# Shaping a nanobody against ribosome-binding factor A

The starting design is a nanobody modelled with all three binding loops (CDRs) against ribosome-binding factor A from Eubacteriales, covering a patch of strands, a helix and nearby loops.

Target sequence: MPKTLRSGRLNEEIMREVSDIVKNGMKDPRISQMTSVLRAEVTRDLSFAKVYVSVYGDEAARKDTLEALVAARGYIRSELAKRLSLRRVPALIFVMDDSIEYAIHMSKLIDDVIQDDQHEEE

Starting nanobody: QVQLQESGGGLVQPGGSLRLSCAASGSIPIVNIMGWYRQTPGNQRELVATIDDLEVTDYADSLKGRFTISRENAENTVYLQMNSLKPEDTAIYYCKYSGFDANYNEIAYWGQGTQVTVSS

Backbone model:
């Protein structure tokens, strides 16, 4: 099988399993309930996986969630190894991704402009 | 930037032991993988062993049981204990550092290498 197909499948599996571990498998109160795992990107040599996460909330919630995920890297890797039957799980790098937050911000901005226009048409 | 300093190579008789050291200095990201690779003339560098910042290790299958990698995170130093050395272990041994910079770009640094020679 080509490496690119295997890497893409691994990316999807990591994303799904980390999402489940974070939502259902962790008890750390610093992890916001509004945390989403957006995607995972495994390096070509399979040594690292970037895990992109989004947190809806203020800067404190984002910081607390990131700190909890970083502190739990060992636990999350151990759970991944069991779930994916991997001989060796990539080292995890958590990346805070603002793309969903930005899209929500732009949607609200557009809605505000539309409401102002309707209000002004009176 | 990360700078790597290897030491501990040399000439040893078959069956002997050597301990390689690699000290990393500079701006060292927390999440990293350090390891040893070796190279003989005319061949590509091959993996010997790696260890990450959580001390998770990986070894080339042919070297399991003879070589042990370890690290001291307080000093950013990794060690390769090589036991029961054979003439086929003769090579230049390179330390490698892998990680990501602050912009999440992959970075890798190599040491200059240390010669290990196993002969009678």
């Amino acid at each position: 099988m080509p490496k690119t197909l295997r890497s893409g499948r691994l990316n999807e599996e990591i994303m799904r399993e980390v999402s489940d571990i974070v939502k259902n498998g962790m008890k750390d109160p610093r992890i916001s309930q509004m945390t989403s795992v957006l995607r995972a990107e495994v390096t070509r040599d399979l040594s690292f996986a970037k895990v992109y996460v989004s947190v809806y909330g203020d800067e404190a919630a984002r910081k607390d969630t990131l700190e909890a995920l970083v502190a739990a890297r060992g636990y999350i890797r151990s759970e991944l190894a069991k779930r994916l039957s991997l001989r060796r799980v990539p080292a995890l790098i958590f990346v805070m991704d603002d793309s969903i937050e930005y899209a929500i911000h732009m949607s609200k901005l557009i809605d505000d402009v539309i409401q102002d226009d309707q209000h002004e048409e009176e | 930037q990360v700078q790597l300093q290897e030491s501990g190579g040399g000439l040893v008789q078959p069956g002997g032991s050597l301990r390689l050291s690699c000290a990393a200095s500079g701006s060292i990201p927390i999440v990293n993988i350090m390891g040893w690779y070796r190279q003989t003339p005319g061949n590509q560098r091959e993996l010997v062993a790696t260890i990450d910042d959580l001390e998770v290790t990986d070894y080339a299958d042919s070297l399991k049981g003879r070589f042990t990698i370890s690290r001291e995170n307080a000093e950013n130093t990794v060690y390769l204990q090589m036991n029961s050395l054979k003439p086929e272990d003769t090579a230049i041994y390179y330390c490698k550092y892998s990680g990501f910079d602050a912009n999440y770009n992959e970075i890798a640094y190599w040491g200059q290498g240390t010669q290990v020679t196993v002969s009678s």

Numbering runs sequentially along each chain, without an antibody scheme. The binder's V31 and I33 in CDR1, and F100 and Y104 in CDR3, cover a largely nonpolar surface around target F48, I93 and V95. In CDR2, binder D52, D53 and D58 form salt bridges with target R77, R73 and R87, respectively.

All structures and outcomes here are computed, and none has been confirmed by experiment. Each variant is built on the best design so far, called the reference, and compared with it.

## CDR3 beside target F48

In which direction does S98->R push predicted binding?

Result: Upward. The binder's serine touches only target F48. Arginine keeps that contact and adds a salt bridge to target D45 and a hydrogen bond to S47. These gains apparently outweigh the packing lost between binder D58 and target R88, and between binder F100 and E106 and target T43. This variant becomes the reference.

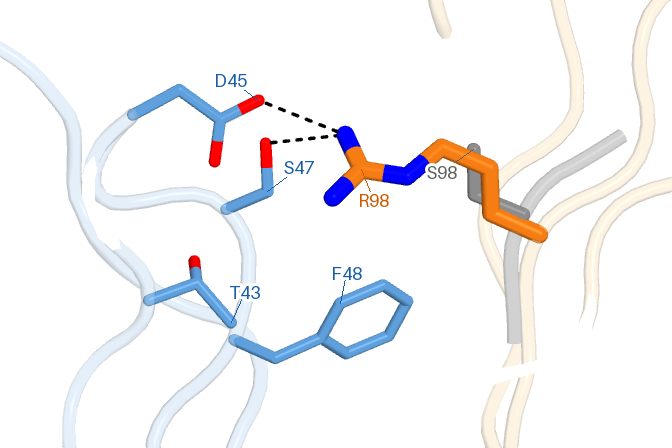
S98->R near target T43, D45, S47 and F48, with the old side chain gray, the new one orange and the target's residues blue. These views use one predicted model apiece and draw its polar contacts as dashes; the description keeps to bonds found in a majority of the models.

## CDR1, CDR2 and the target's arginines

Would the variant with I33->S, T50->N and L54->W be preferred over the reference for engaging the target?

Result: No, the reference is predicted to bind far better. There, binder I33 rests against target S47 and F48, T50 grazes R88, and L54 lies along R73. The variant cannot be placed reliably, so its contacts are unknown. Lost nonpolar cover or a bulky tryptophan could be responsible, but no single replacement can be blamed.

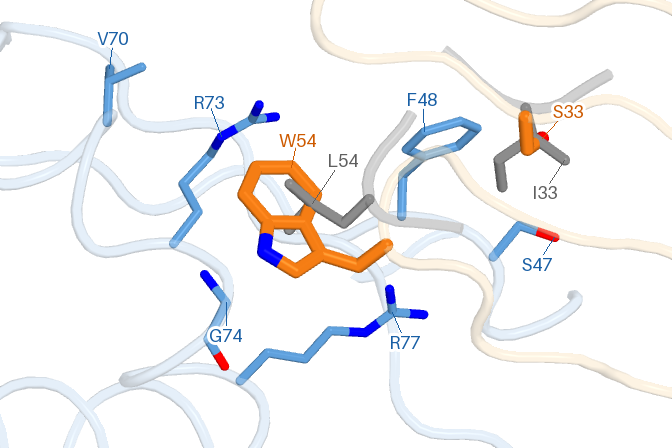
L54->W and I33->S, with target S47, F48, R73, G74 and R77.

How should the L54->E variant be ranked against the reference in predicted binding?

Result: About level with it. Like leucine, the binder's glutamate lies along target R73, and it adds salt bridges to R73 and R77 and a hydrogen bond to the G74 backbone. The cost of stripping water from a charged group may offset these additions. The reference is unchanged.

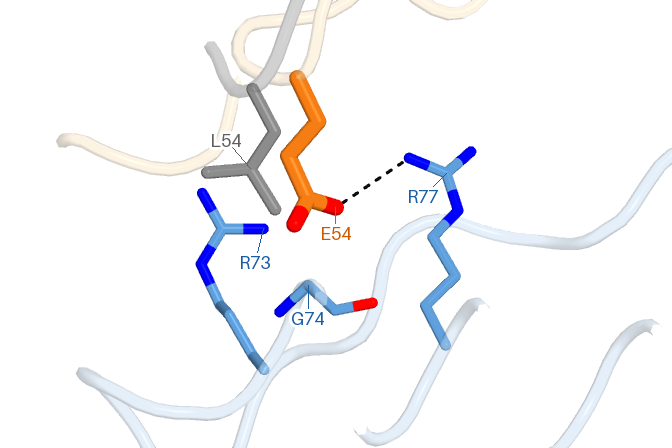
L54->E beside target R73, G74 and R77.

Can the variant with N32->W, L54->E and D58->Y out-bind the reference in the prediction?

Result: Yes, it can. Binder position 32 only brushes target F48 before and after, and E54 repeats its links to the helix. At binder position 58, a salt bridge, made in the current reference with target R88, gives way to a tyrosine that leans on R88 and hydrogen-bonds to R87. Binder T50 also gains a hydrogen bond to R88. Since L54->E alone ties, the gain presumably involves the other replacements or the combination. All three are carried forward.

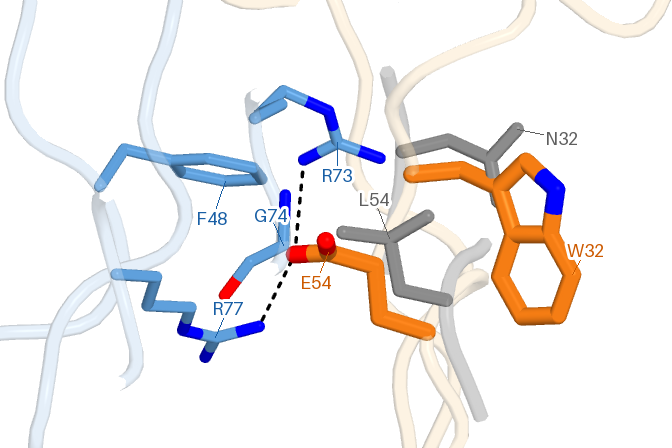
L54->E and N32->W, with target F48, R73, G74 and R77.

In which direction do V31->D, D53->E and Y58->E together push predicted binding?

Result: Steeply downward. Binder D31 gains a salt bridge to target R73 and still touches I93, but loses valine's contact with F48. Binder E53 keeps the bridge to R73, while E58 stays against R88 without the hydrogen bond to R87. Extra negative charge seems a poor trade for these contacts, although the individual effects cannot be separated.

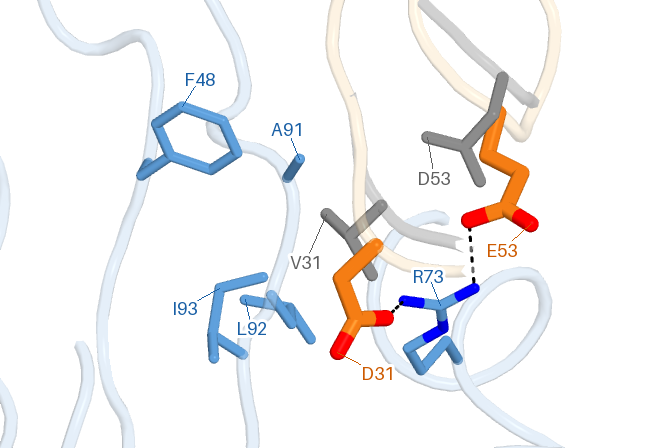
V31->D and D53->E, with target F48, R73, A91, L92 and I93.

## CDR3 along the target's strands

Would the F100->Q variant be preferred over the reference for engaging the target?

Result: No, the reference is expected to bind much better. The binder's phenylalanine sits against target F48, K50 and I93. Glutamine retains only I93 of these and hydrogen-bonds to the F94 backbone. Binder Y104 picks up target L66 but loses its backbone hydrogen bond to K50, and binder V31 leaves F48 and I93. The ring therefore appears to hold neighbouring contacts in place too.

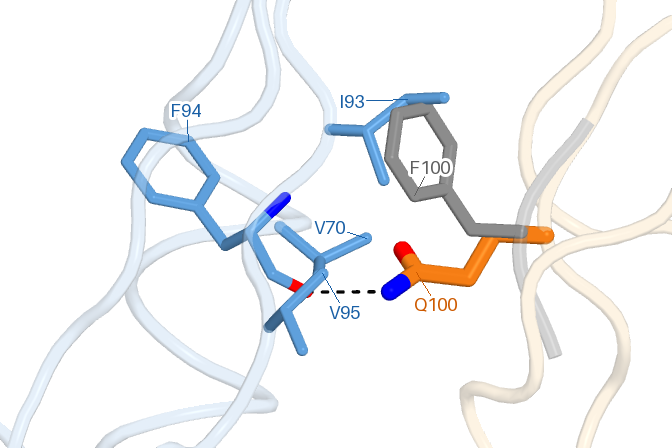
F100->Q, with the old binder laid onto the new pose beside target V70, I93, F94 and V95.

How should the variant with D52->K, R98->W and Y104->H be ranked in predicted binding?

Result: Far below the reference. No dependable arrangement emerges, so only the old contacts offer clues. Lysine puts a positive charge where binder D52 pairs with target R77, and tryptophan cannot reproduce the bridge from binder R98 to target D45. Histidine offers less surface than Y104 to target I93 and V95. Any of these could contribute.

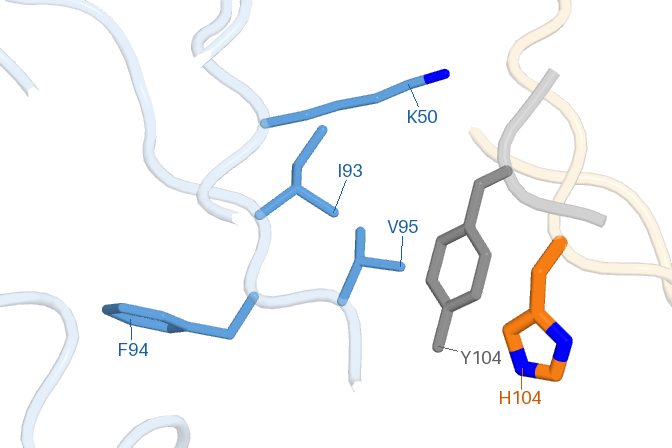
Y104->H, with the variant laid onto the earlier design's pose beside target K50, I93, F94 and V95.

## CDR2 against target R73, R77 and R88

Can the V56->D variant out-bind the reference?

Result: No, it is predicted to fall short. The binder's valine rests on target R77, and aspartate keeps that contact while adding a salt bridge, so the contacts alone do not explain the loss. Binder D52 and E54 already pair with R77, and another acid may crowd like charges together.

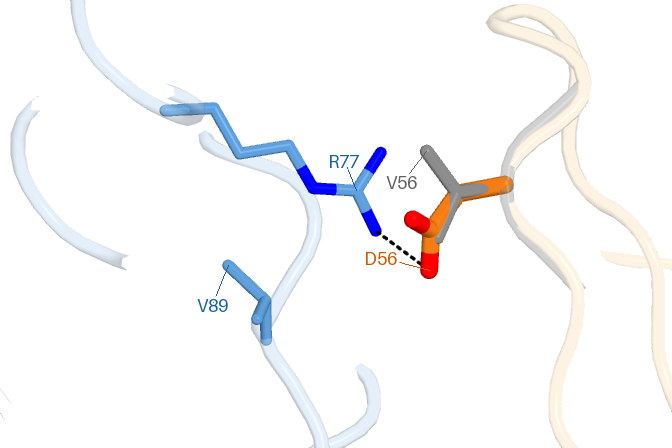
V56->D near target R77 and V89.

In which direction does D52->Q push predicted binding?

Result: Sharply downward. The binder's aspartate forms a salt bridge with target R77, whereas the longer, neutral glutamine leaves the nanobody with no trustworthy placement. This suggests that the charge of D52, its short reach or both help to anchor CDR2.

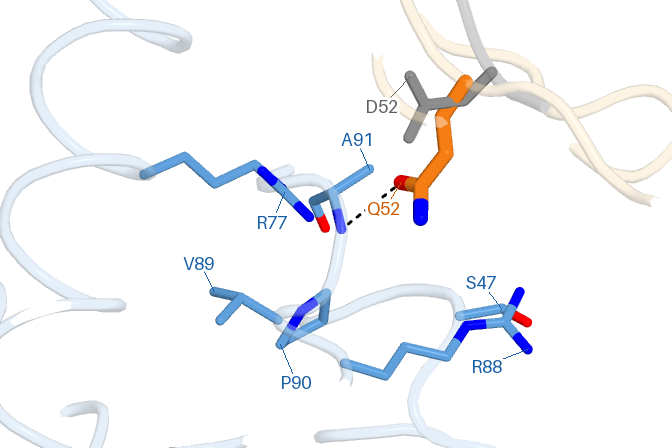
D52->Q among target S47, R77, R88, V89, P90 and A91.

Would the T50->Y variant be preferred over the reference for engaging the target?

Result: No, modelled binding is far better for the reference. Both threonine and tyrosine hydrogen-bond to target R88, so the contacts leave the drop unexplained. Possibly the large ring fits poorly in a space suited to threonine.

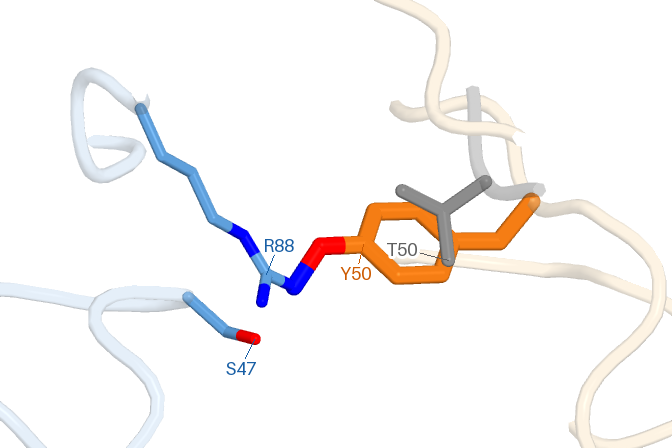
T50->Y beside target S47 and R88.

How should the D53->Y variant be ranked in predicted binding?

Result: Below the reference. Tyrosine lies against target R73 and hydrogen-bonds to it, but the aspartate's salt bridge is gone. Binder V31 and E54 also lose their hold on R73, including the E54 salt bridge. The ring seems to disturb the whole cluster around this arginine.

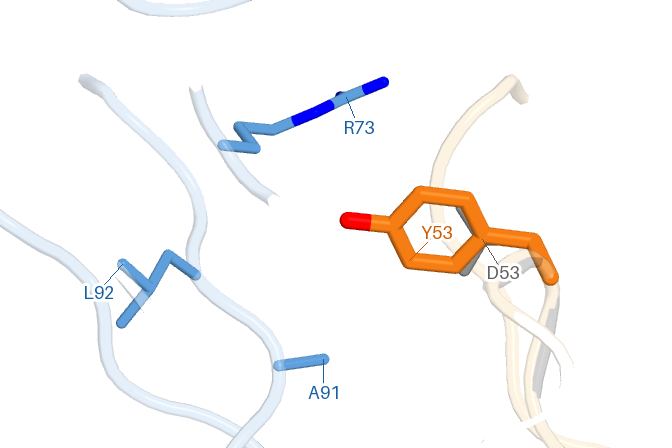
D53->Y, with the old binder laid onto the new pose beside target R73, A91 and L92.

## The surface around target F48

Can the R98->F variant out-bind the reference?

Result: No, it falls far short in the prediction. Phenylalanine still touches target F48 but gives up the salt bridge to D45 and the hydrogen bond to S47. It also removes a positive charge close to target R88, yet the arginine's polar links apparently matter much more than that possible repulsion.

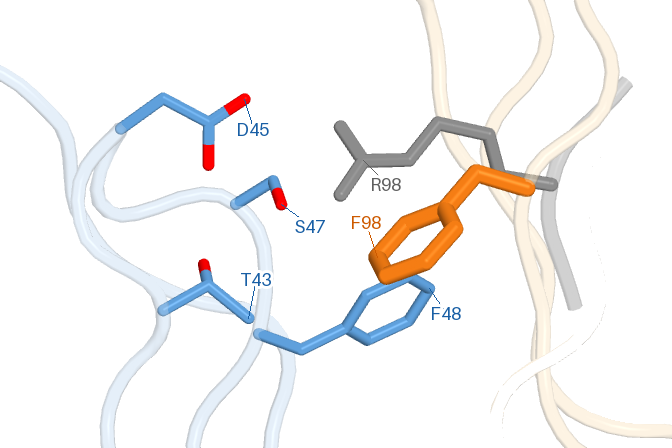
R98->F near target T43, D45, S47 and F48.

In which direction do D52->E, V56->T and F100->Y together push predicted binding?

Result: Far downward. In the reference, binder D52 and V56 meet target R77, and F100 meets F48, K50 and I93. The replacements look mild, lengthening an acid and introducing hydroxyls at nonpolar sites, yet the variant finds no convincing position on the target. Which one does the damage is unresolved.

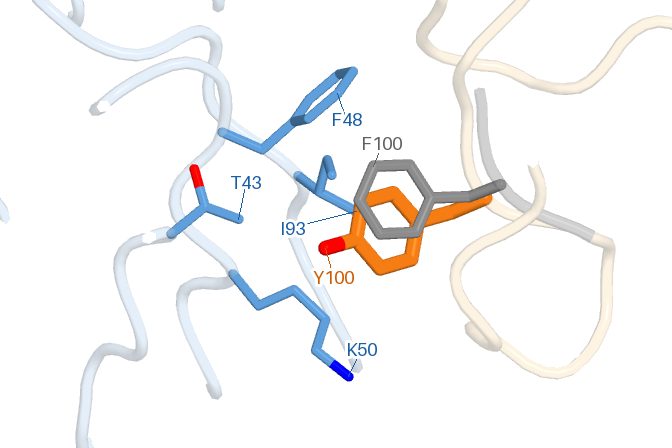
F100->Y with target T43, F48, K50 and I93.

Would the F100->W variant be preferred over the reference for engaging the target?

Result: No, the reference is predicted to bind better. Tryptophan touches target F48, K50 and I93 just as phenylalanine does, so no lost partner accounts for the decline. Taken with the larger drop for glutamine, it suggests a site that favors an aromatic ring of phenylalanine's size.

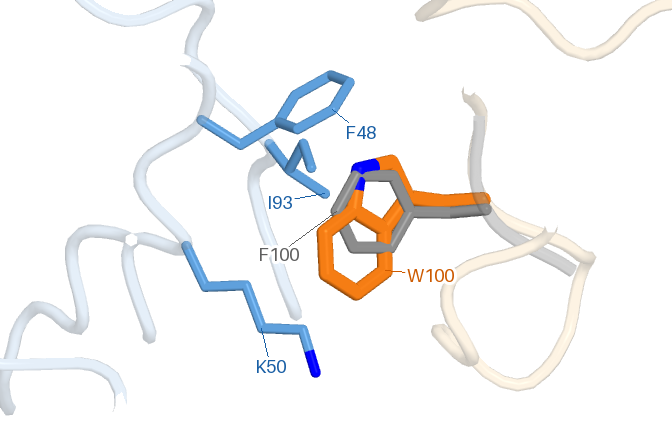
F100->W against target F48, K50 and I93.

## CDR1 at the edge of the interface

How should the P29->S variant be ranked in predicted binding?

Result: Above the reference. Neither proline nor serine makes lasting contact with the target, so contacts cannot explain the gain. Releasing proline's backbone constraint might let CDR1 settle more comfortably. The replacement is kept.

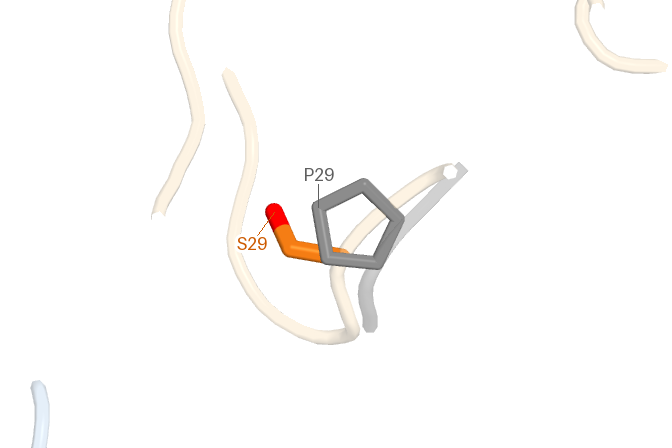
P29->S, with no target residue near enough to be drawn.

## The whole interface

The best design carries P29->S, N32->W, L54->E, D58->Y and S98->R. It is predicted to bind far better than the starting nanobody, and its interface is modelled with confidence.

Final nanobody: QVQLQESGGGLVQPGGSLRLSCAASGSISIVWIMGWYRQTPGNQRELVATIDDEEVTYYADSLKGRFTISRENAENTVYLQMNSLKPEDTAIYYCKYRGFDANYNEIAYWGQGTQVTVSS

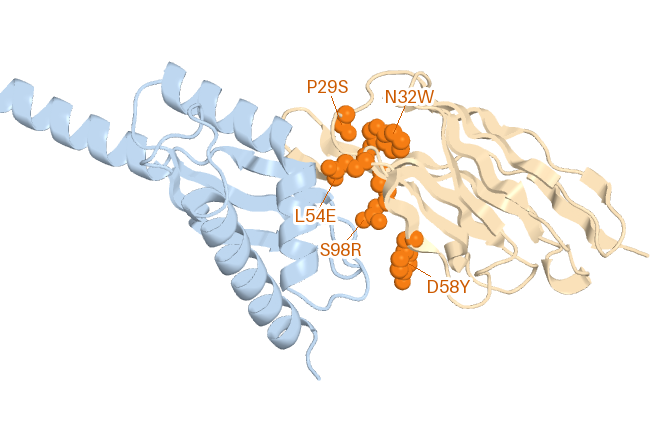
The whole final complex, with the target pale blue, the binder pale orange and the side chains that differ from the start as orange spheres.

The predictions favor a binder that covers the target's F48, I93 and V95 patch with nonpolar side chains at 31 and 33, phenylalanine at 100 and tyrosine at 104, though only position 100 is tested alone. Beside that patch, they favor arginine at 98 to reach target D45 and S47. Facing target R77 and R73, they favor aspartates at 52 and 53 with valine at 56, while 54 accepts leucine or glutamate. Toward target R87 and R88, threonine at 50 and tyrosine at 58 fit well, the latter supported only in combination. Away from direct contact, serine is preferred to proline at 29.

The predictions disfavor removing the charge at 52, 53 or 98, putting a bulky ring at 50, and making 100 larger or polar. They also argue against adding acids simply because the target is rich in arginine: a new salt bridge only ties at 54 and comes with a loss at 56.